Q: The target is a DUF3168 domain-containing protein from Betaproteobacteria, possibly just one domain of it: MSLFALVKASPACTALLGANPVRLFEFGTAPELQTLPYATYQELYVRPANVLEGAPSTDHVKYQIDLWSTTATEARALGKAIRRAIDSVGIVTFFQNTFDHEARLYRITLHYHQLERIEP

The starting design is a 90-residue minibinder: MLTRAERELERNGGPYEREFARQFARSLERAERRGQVDDEEFARRYYEVKASGDERRLFDLLLERFRKGLRNPANRANYRRRLEQLERLR

Predicted starting complex, target first:
Amino acid sequence: MSLFALVKASPACTALLGANPVRLFEFGTAPELQTLPYATYQELYVRPANVLEGAPSTDHVKYQIDLWSTTATEARALGKAIRRAIDSVGIVTFFQNTFDHEARLYRITLHYHQLERIEP
Amino acid sequence: MLTRAERELERNGGPYEREFARQFARSLERAERRGQVDDEEFARRYYEVKASGDERRLFDLLLERFRKGLRNPANRANYRRRLEQLERLR
């Protein structure tokens, strides 16, 4: 199940990010108009897991996820919701909470690793 | 980091430019399928140009859209991180 699908299926995430569509945007696609909070993510790398024979293959995908919010409290709540949605499927290896002075927003950055099946 | 990659893009549109365009195009197409693209006219133009097979024009269209998107600091953060990755691979 993809990162996007895990977040969309999480009531705790959609309570903060909205639904239809959920405010989780891939590389470069966040709209100019900002309904907060929102999240962005991108693949940092994709590494095929070797299989001796057969398909489908499995990939190890590493993501960076950024969570954007106007308050530290909302940022922490969103971070907790995101981690709850993904922790049963993959592994979070980095978590940083900062205030981004350029954006004037609280920003939480996560690195997240997941195994994903390659679709034909 | 951004400065080096920006010079590469300006000078000759090397591997940074192509890798960036490839990733952005994939992300944009997924966003469109999810109903997350806020500019329906751009999406229509994008698919028309893609169908024409004119790779130069498609690339210019993607860069134009991406530069407009840099008005959102979250998109700038995505781009900055991607450039850091590409530089480690060189």

How does it sit?

A: Mainly through helices 2 and 5. Helix 2 lies against target Glu26 through Thr29, helix 5 reaches across target Tyr38, Gln42, Leu44 and Trp68, and binder loops add contacts nearby. Every structure and outcome here is a computed prediction, not a laboratory measurement.

Q: What does the binder mutation D38N do to binding?

A: Predicted binding becomes much weaker. Binder Asp38, in a loop, only grazes target Pro31, yet with the neutral amide no reliable pose emerges. So faint a contact doesn't explain the loss.

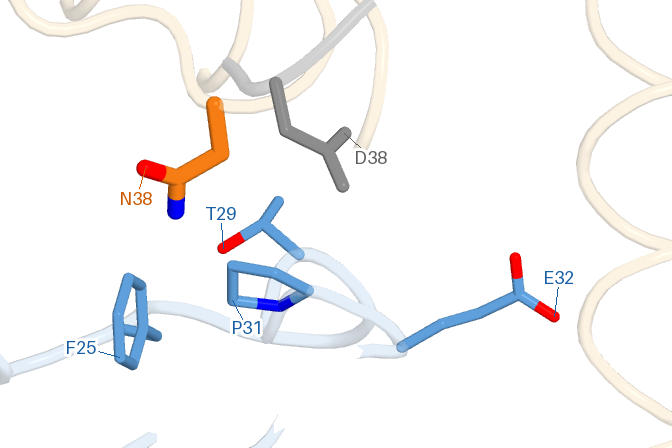
D38N overlaid on the earlier pose near target Pro31 and Glu32, with the old side chain gray, the new one orange and target residues blue. Each close-up shows one of several predicted models, with close polar atoms joined by dashes; the description keeps to bonds found in a majority of the models.

Q: Would you keep R71Q or drop it?

A: Drop it; predicted binding suffers badly. Binder loop residue Arg71 rests against target Glu32 and forms a salt bridge with it. Glutamine lacks the charge for that pairing, which may be why the binder can no longer be placed confidently.

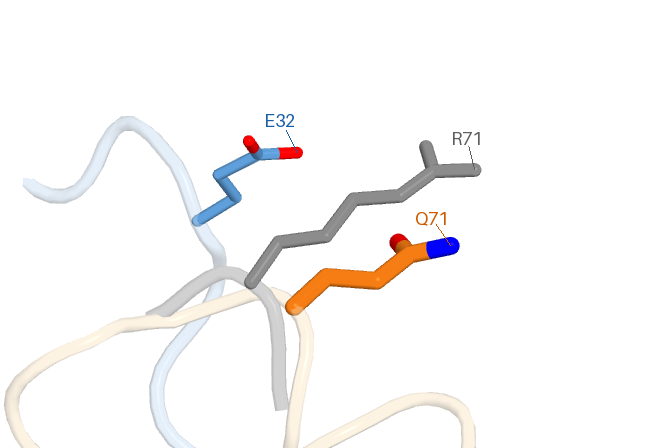
R71Q beside target Glu32.

Q: Does S27N+N75D help or hurt?

A: It hurts greatly in the prediction, leaving no dependable pose. Binder Ser27 in helix 2 hydrogen-bonds to target Glu26, and Asn75 in helix 5 to the backbone of target Gly28, Thr29 and Ala30. Aspartate cannot donate hydrogen bonds to backbone carbonyls, a plausible problem, but either mutation could be responsible.

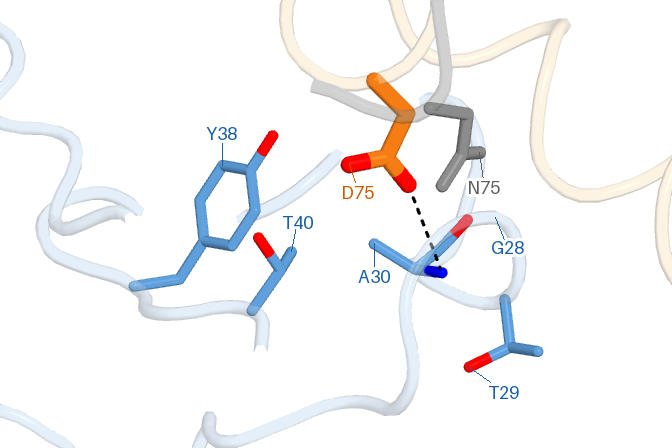
N75D with target Gly28, Thr29 and Ala30.

Q: Tighter or looser after N12M?

A: Tighter, as modelled, so this becomes the parent, the design that subsequent mutations build on. Neither asparagine nor methionine at this helix 1 position holds a contact with the target. Binder Arg82 gains a hydrogen bond to the target's Leu44 backbone, but any effect of methionine is presumably indirect.

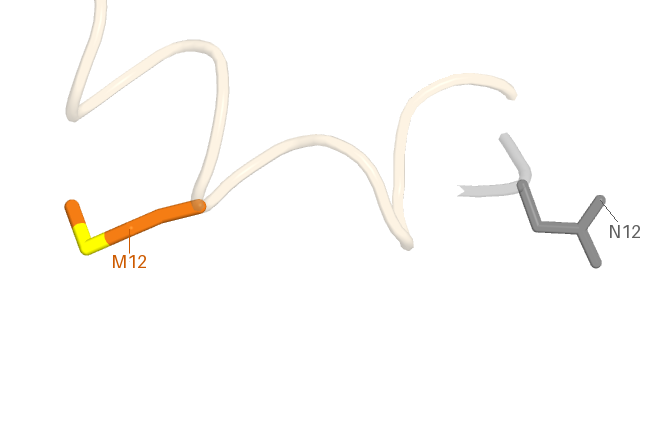
N12M with the old binder overlaid on the new pose and no target residue close enough to draw.

Q: What is the consequence of R80Y?

A: Binding is predicted to weaken. Binder Arg80 in helix 5 pairs with target Glu102, while uncharged tyrosine finds no lasting partner. Binder Asn78 also loses its hydrogen bonds to target Gly28 and Gln42, suggesting that the salt bridge helps seat the helix.

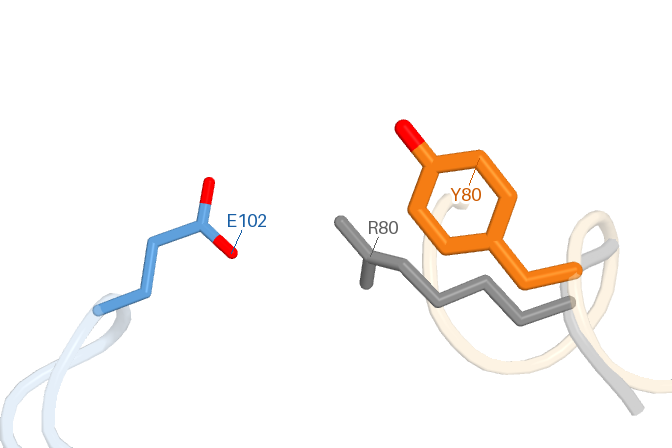
R80Y beside target Glu102.

Q: Keep or drop N78Q?

A: Keep it as the new parent; predicted binding improves. Binder Asn78 in helix 5 touches target Phe27 and hydrogen-bonds to Gly28 and Gln42. Glutamine retains all that, packs against Gln42 and adds a hydrogen bond to the Tyr41 backbone. Its extra methylene seems to give the amide the reach it needs, although binder Arg82 loses its bond to target Leu44.

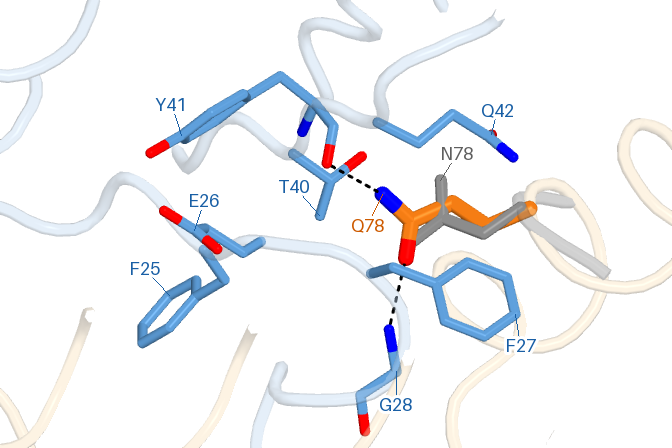
N78Q among target Phe27, Gly28, Tyr41 and Gln42.

Q: Does Q85R help or hurt?

A: It hurts predicted binding. Binder Gln85 in helix 5 lies against target Leu44 and hydrogen-bonds to its backbone. Arginine does the same and also reaches target Tyr45, so the contacts don't account for the decline.

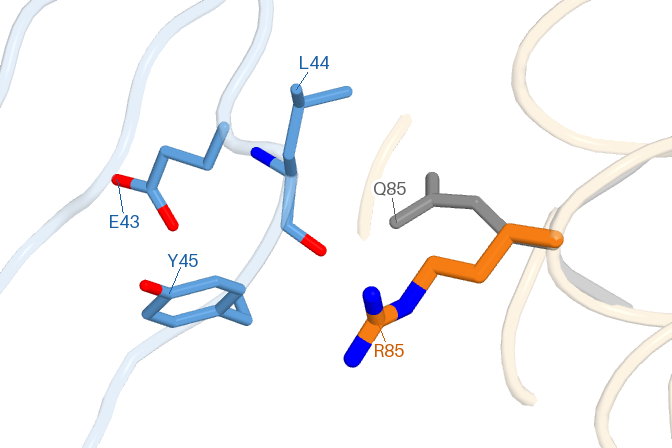
Q85R near target Leu44 and Tyr45.

Q: Tighter or looser with A77L+R82F?

A: Tighter in the prediction, and both pass into the parent. In helix 5, Leu77 keeps alanine's contact with target Trp68 and extends to Arg107, while Phe82 replaces arginine against target Phe27. Hydrophobic side chains plausibly suit these aromatic surfaces, though neither mutation can be credited alone. Binder Arg26 and Arg30 also gain salt bridges to target Glu43, and binder Arg81 pairs with target Asp66 while leaving Leu44.

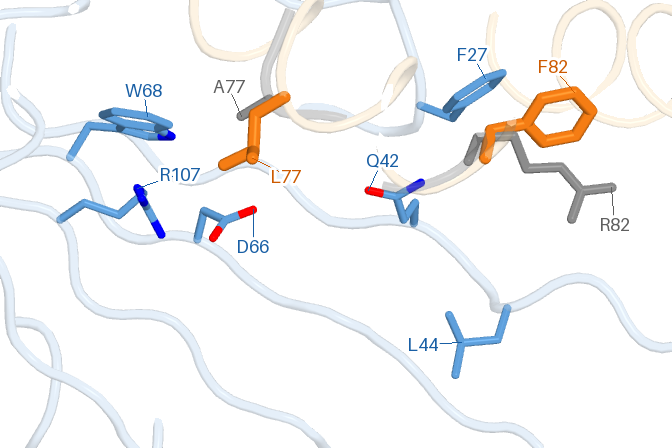
A77L+R82F with target Phe27, Trp68 and Arg107.

Q: What does Q23R+R34N do?

A: It weakens predicted binding. Both sit in helix 2. Binder Gln23 touches target Phe27 and hydrogen-bonds to the Glu43 backbone, whereas arginine here only brushes Glu43. Asn34 keeps Arg34's contact with target Phe4 but loses the salt bridge to Glu26. Either loss could matter.

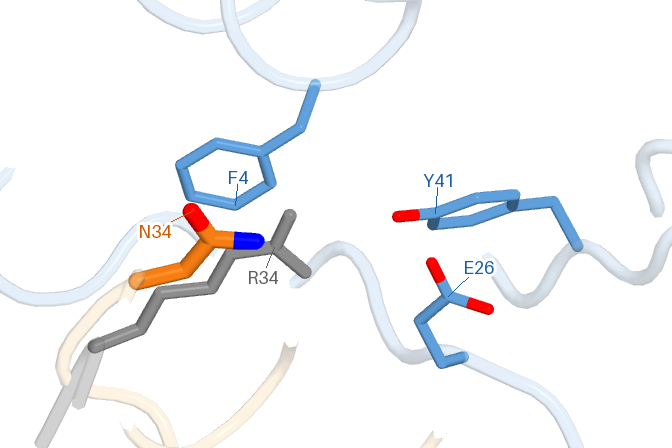
R34N near target Phe4, Glu26 and Tyr41.

Q: Would you keep A31Q+Q36V?

A: Drop it; modelled binding suffers severely. Binder Ala31 in helix 2 sits against target Thr29, which glutamine hardly meets. Binder loop residue Gln36 lies on target Pro21 and Phe25 and hydrogen-bonds to the Val22 and Leu24 backbone. Valine's side chain cannot form such bonds and touches only Phe4. Binder Phe66 also leaves target Phe27 and Gly28, suggesting wider disturbance.

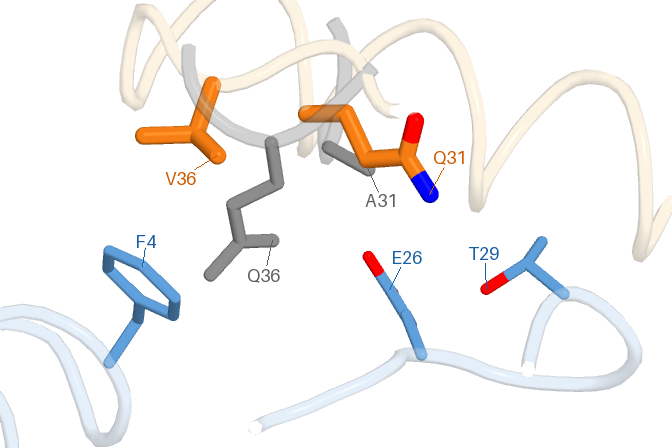
A31Q+Q36V near target Phe4, Glu26 and Thr29, with the old binder overlaid on the new pose.

Q: Does R34N+L70R help or hurt?

A: It hurts a great deal, by prediction. The salt bridge from binder position 34 to target Glu26 disappears again. Position 70, in helix 4, has no persistent target contact as leucine or arginine. Binder Gln36 shifts from target Pro21 and Phe25 to Phe4, and binder Phe66 loses target Phe27.

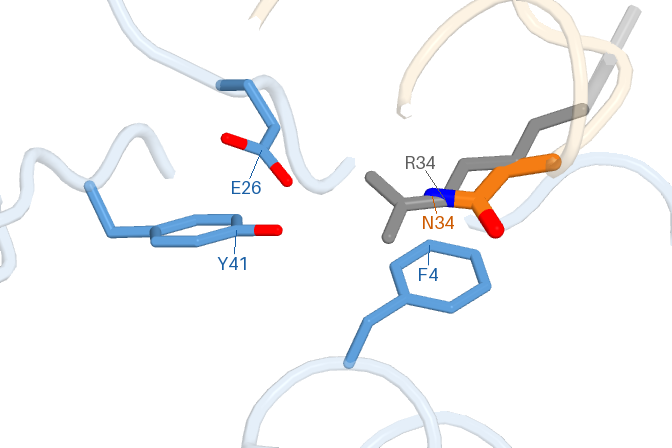
R34N, from R34N+L70R, with target Phe4 and Glu26.

Q: Tighter or looser with R34N alone?

A: Looser, as computed. Binder Asn34 still touches target Phe4, but it is short and neutral, and losing the Glu26 salt bridge is the likely cost. Binder Gln36 also slips off target Pro21. The decline is smaller than with L70R included, so that mutation seems to add harm, perhaps by disturbing the binder's own packing.

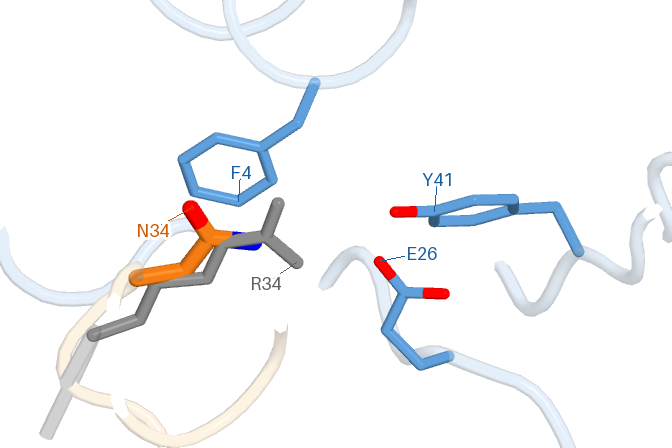
R34N alone beside target Phe4, Glu26 and Tyr41.

Q: What follows from S27A+A31Q+L70R?

A: Weaker predicted binding. Binder Ala27 gives up serine's hydrogen bond to target Glu26 but stays against Glu26 and Phe27. Binder Gln31 now bonds to the target's Leu24 backbone and touches Phe25, Glu26 and Thr29. Binder Arg70 has no steady partner, and Phe66 again loses target Phe27. L70R is a suspect, but this candidate doesn't isolate it.

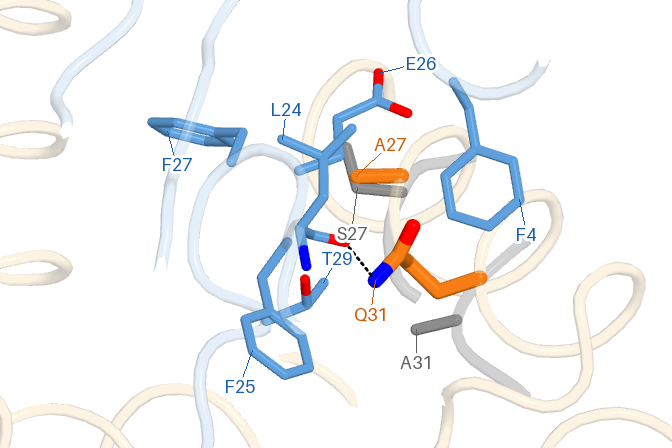
S27A and A31Q with target Leu24, Phe25, Glu26, Phe27 and Thr29.

Q: Keep or drop Q85R on the current parent?

A: Either way; predicted binding hardly shifts, and the parent stays. Glutamine and arginine both simply rest on target Leu44. The added charge finds no salt bridge and brings no benefit on either parent.

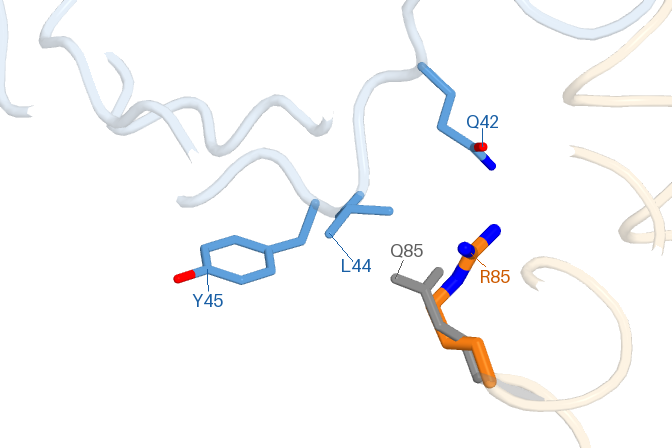
Q85R with target Gln42, Leu44 and Tyr45.

Q: Does S27W+R34P+F66L help or hurt?

A: It hurts predicted binding badly, and the pose moves. Bulky binder Trp27 trades target Glu26 for Gly28 while still touching Phe27. Pro34 loses target Phe4 and Glu26, and proline may also distort helix 2. In helix 4, Leu66 loses phenylalanine's hold on target Phe27 and Gly28, and binder Phe24 comes off them too. The blame can't be divided.

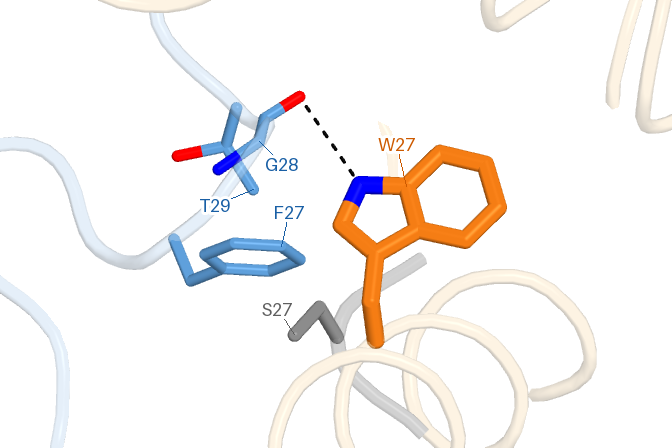
S27W near target Phe27, Gly28 and Thr29, with the old binder overlaid on the new pose.

Q: Tighter or looser after Q36V+E41A+Q85R?

A: Much looser, as modelled. Binder Val36 touches target Phe4, Pro21 and Phe25, but the backbone hydrogen bonds to Val22 and Leu24 are gone. Binder position 41, in helix 3, has no steady target contact before or after, and Arg85 adds a bond to the target's Leu44 backbone. Since Q85R alone is neutral on this parent and both Q36V candidates fare poorly, valine is the likeliest cause, though E41A could contribute.

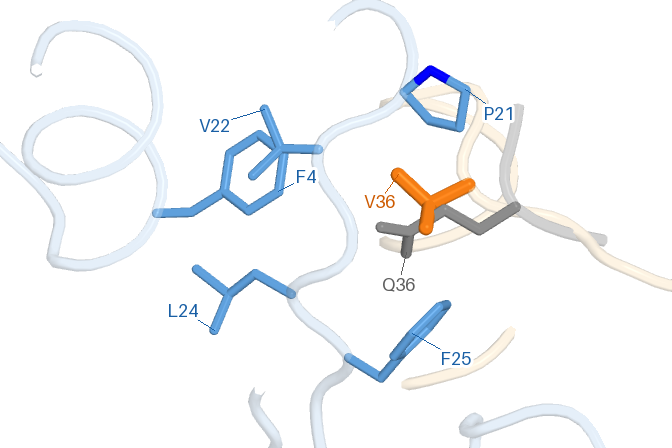
Q36V among target Phe4, Pro21, Val22, Leu24 and Phe25.

Q: What does R34K+R71F+A74R do to binding?

A: Predicted binding becomes far weaker, with no trustworthy pose. Lysine keeps the charge at binder position 34, but Phe71 cannot form arginine's salt bridge to target Glu32. Binder Ala74 in helix 5 nestles against target Tyr38 and Trp68, where arginine may be too large. The combination can't show whether lysine alone would serve.

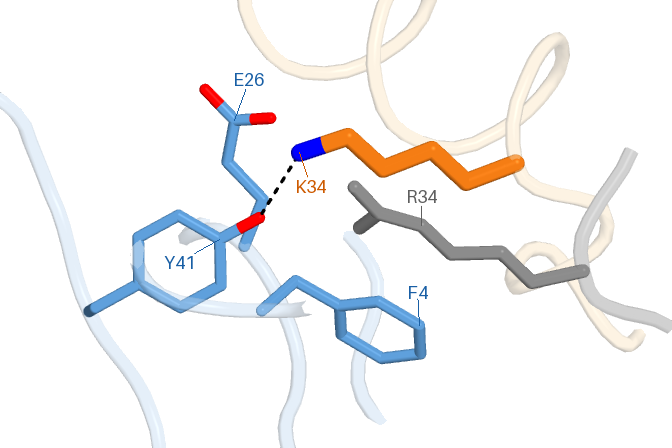
R34K near target Phe4, Glu26 and Tyr41.

Q: Would you keep Q23R by itself?

A: Either way; predicted binding is about the same, so the parent stands. Like glutamine, binder Arg23 touches target Phe27 and hydrogen-bonds to the Glu43 backbone. Binder Gln85 gains a bond to that backbone too, while Arg30 and Arg81 lose their salt bridges to target Glu43 and Asp66.

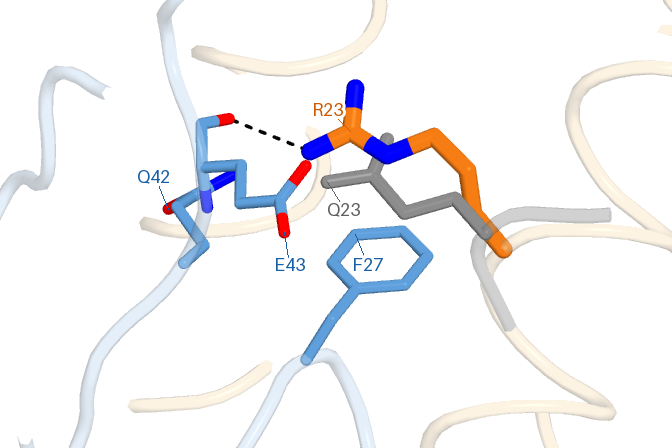
Q23R with target Phe27, Gln42 and Glu43.

Q: Does Q23R+S27A+Y79L help or hurt?

A: It helps predicted binding, and all three are carried forward. Binder Arg23 preserves glutamine's contacts, and Ala27 stays against target Glu26 and Phe27 without serine's hydrogen bond. Leu79 in helix 5 only skims target Phe27, as tyrosine does. Binder Leu28 now meets target Thr29, while Arg26 and Arg30 lose their bridges to target Glu43. With Q23R neutral alone, S27A, Y79L or the combination probably supplies the gain, perhaps through closer packing of helix 2.

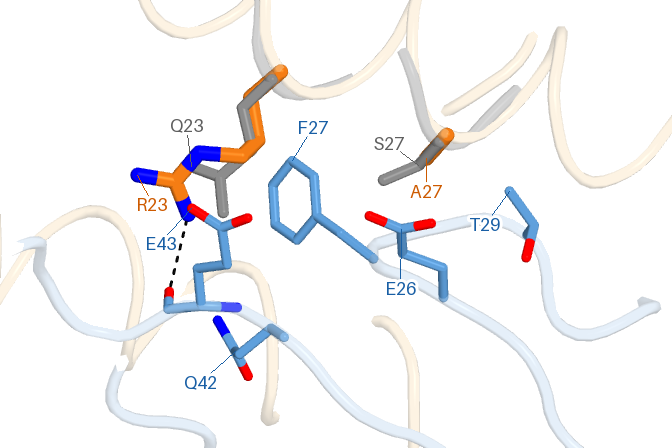
S27A and Q23R with target Glu26, Phe27, Thr29 and Glu43.

Q: Which design is best overall?

A: That last candidate, carrying N12M+Q23R+S27A+A77L+N78Q+Y79L+R82F. It has a confidently modelled interface and is predicted to bind far better than the start. Its sequence is: MLTRAERELERMGGPYEREFARRFARALERAERRGQVDDEEFARRYYEVKASGDERRLFDLLLERFRKGLRNPANRLQLRRFLEQLERLR

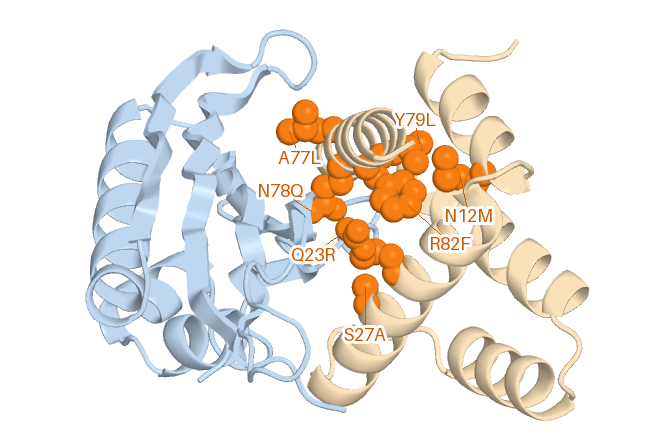
The final complex, with the target pale blue, the binder pale orange and side chains that differ from the start as orange spheres.

Q: What does this target want from a binder?

A: The predictions favor a largely aromatic surround for target Phe27, supplied by binder Phe20, Phe24, Phe66 and Phe82. Beside target Trp68, they favor small Ala74 and hydrophobic Leu77. Alanine also fits at binder positions 27 and 31, against the target's Glu26-to-Thr29 stretch. Support for these choices comes from contacts and combined mutations.

The target's exposed backbone appears to want amides: binder Gln36 for Val22 and Leu24, Asn75 for Ala30, and Gln78 for Gly28, Tyr41 and Gln42. Arginine is favored at binder position 34, opposite target Glu26. It is also favored at 71 and 80, where it pairs with target Glu32 and Glu102 in earlier designs, although those bridges don't persist in the final model.

The predictions argue against removing those charges, putting valine at 36 or expecting a gain from arginine at 85. More tentatively, they disfavor bulk at 27 or 74, proline at 34 and aspartate at 75. They also favor leaving binder Asp38 and Leu70 alone, even though these have little or no contact with the target.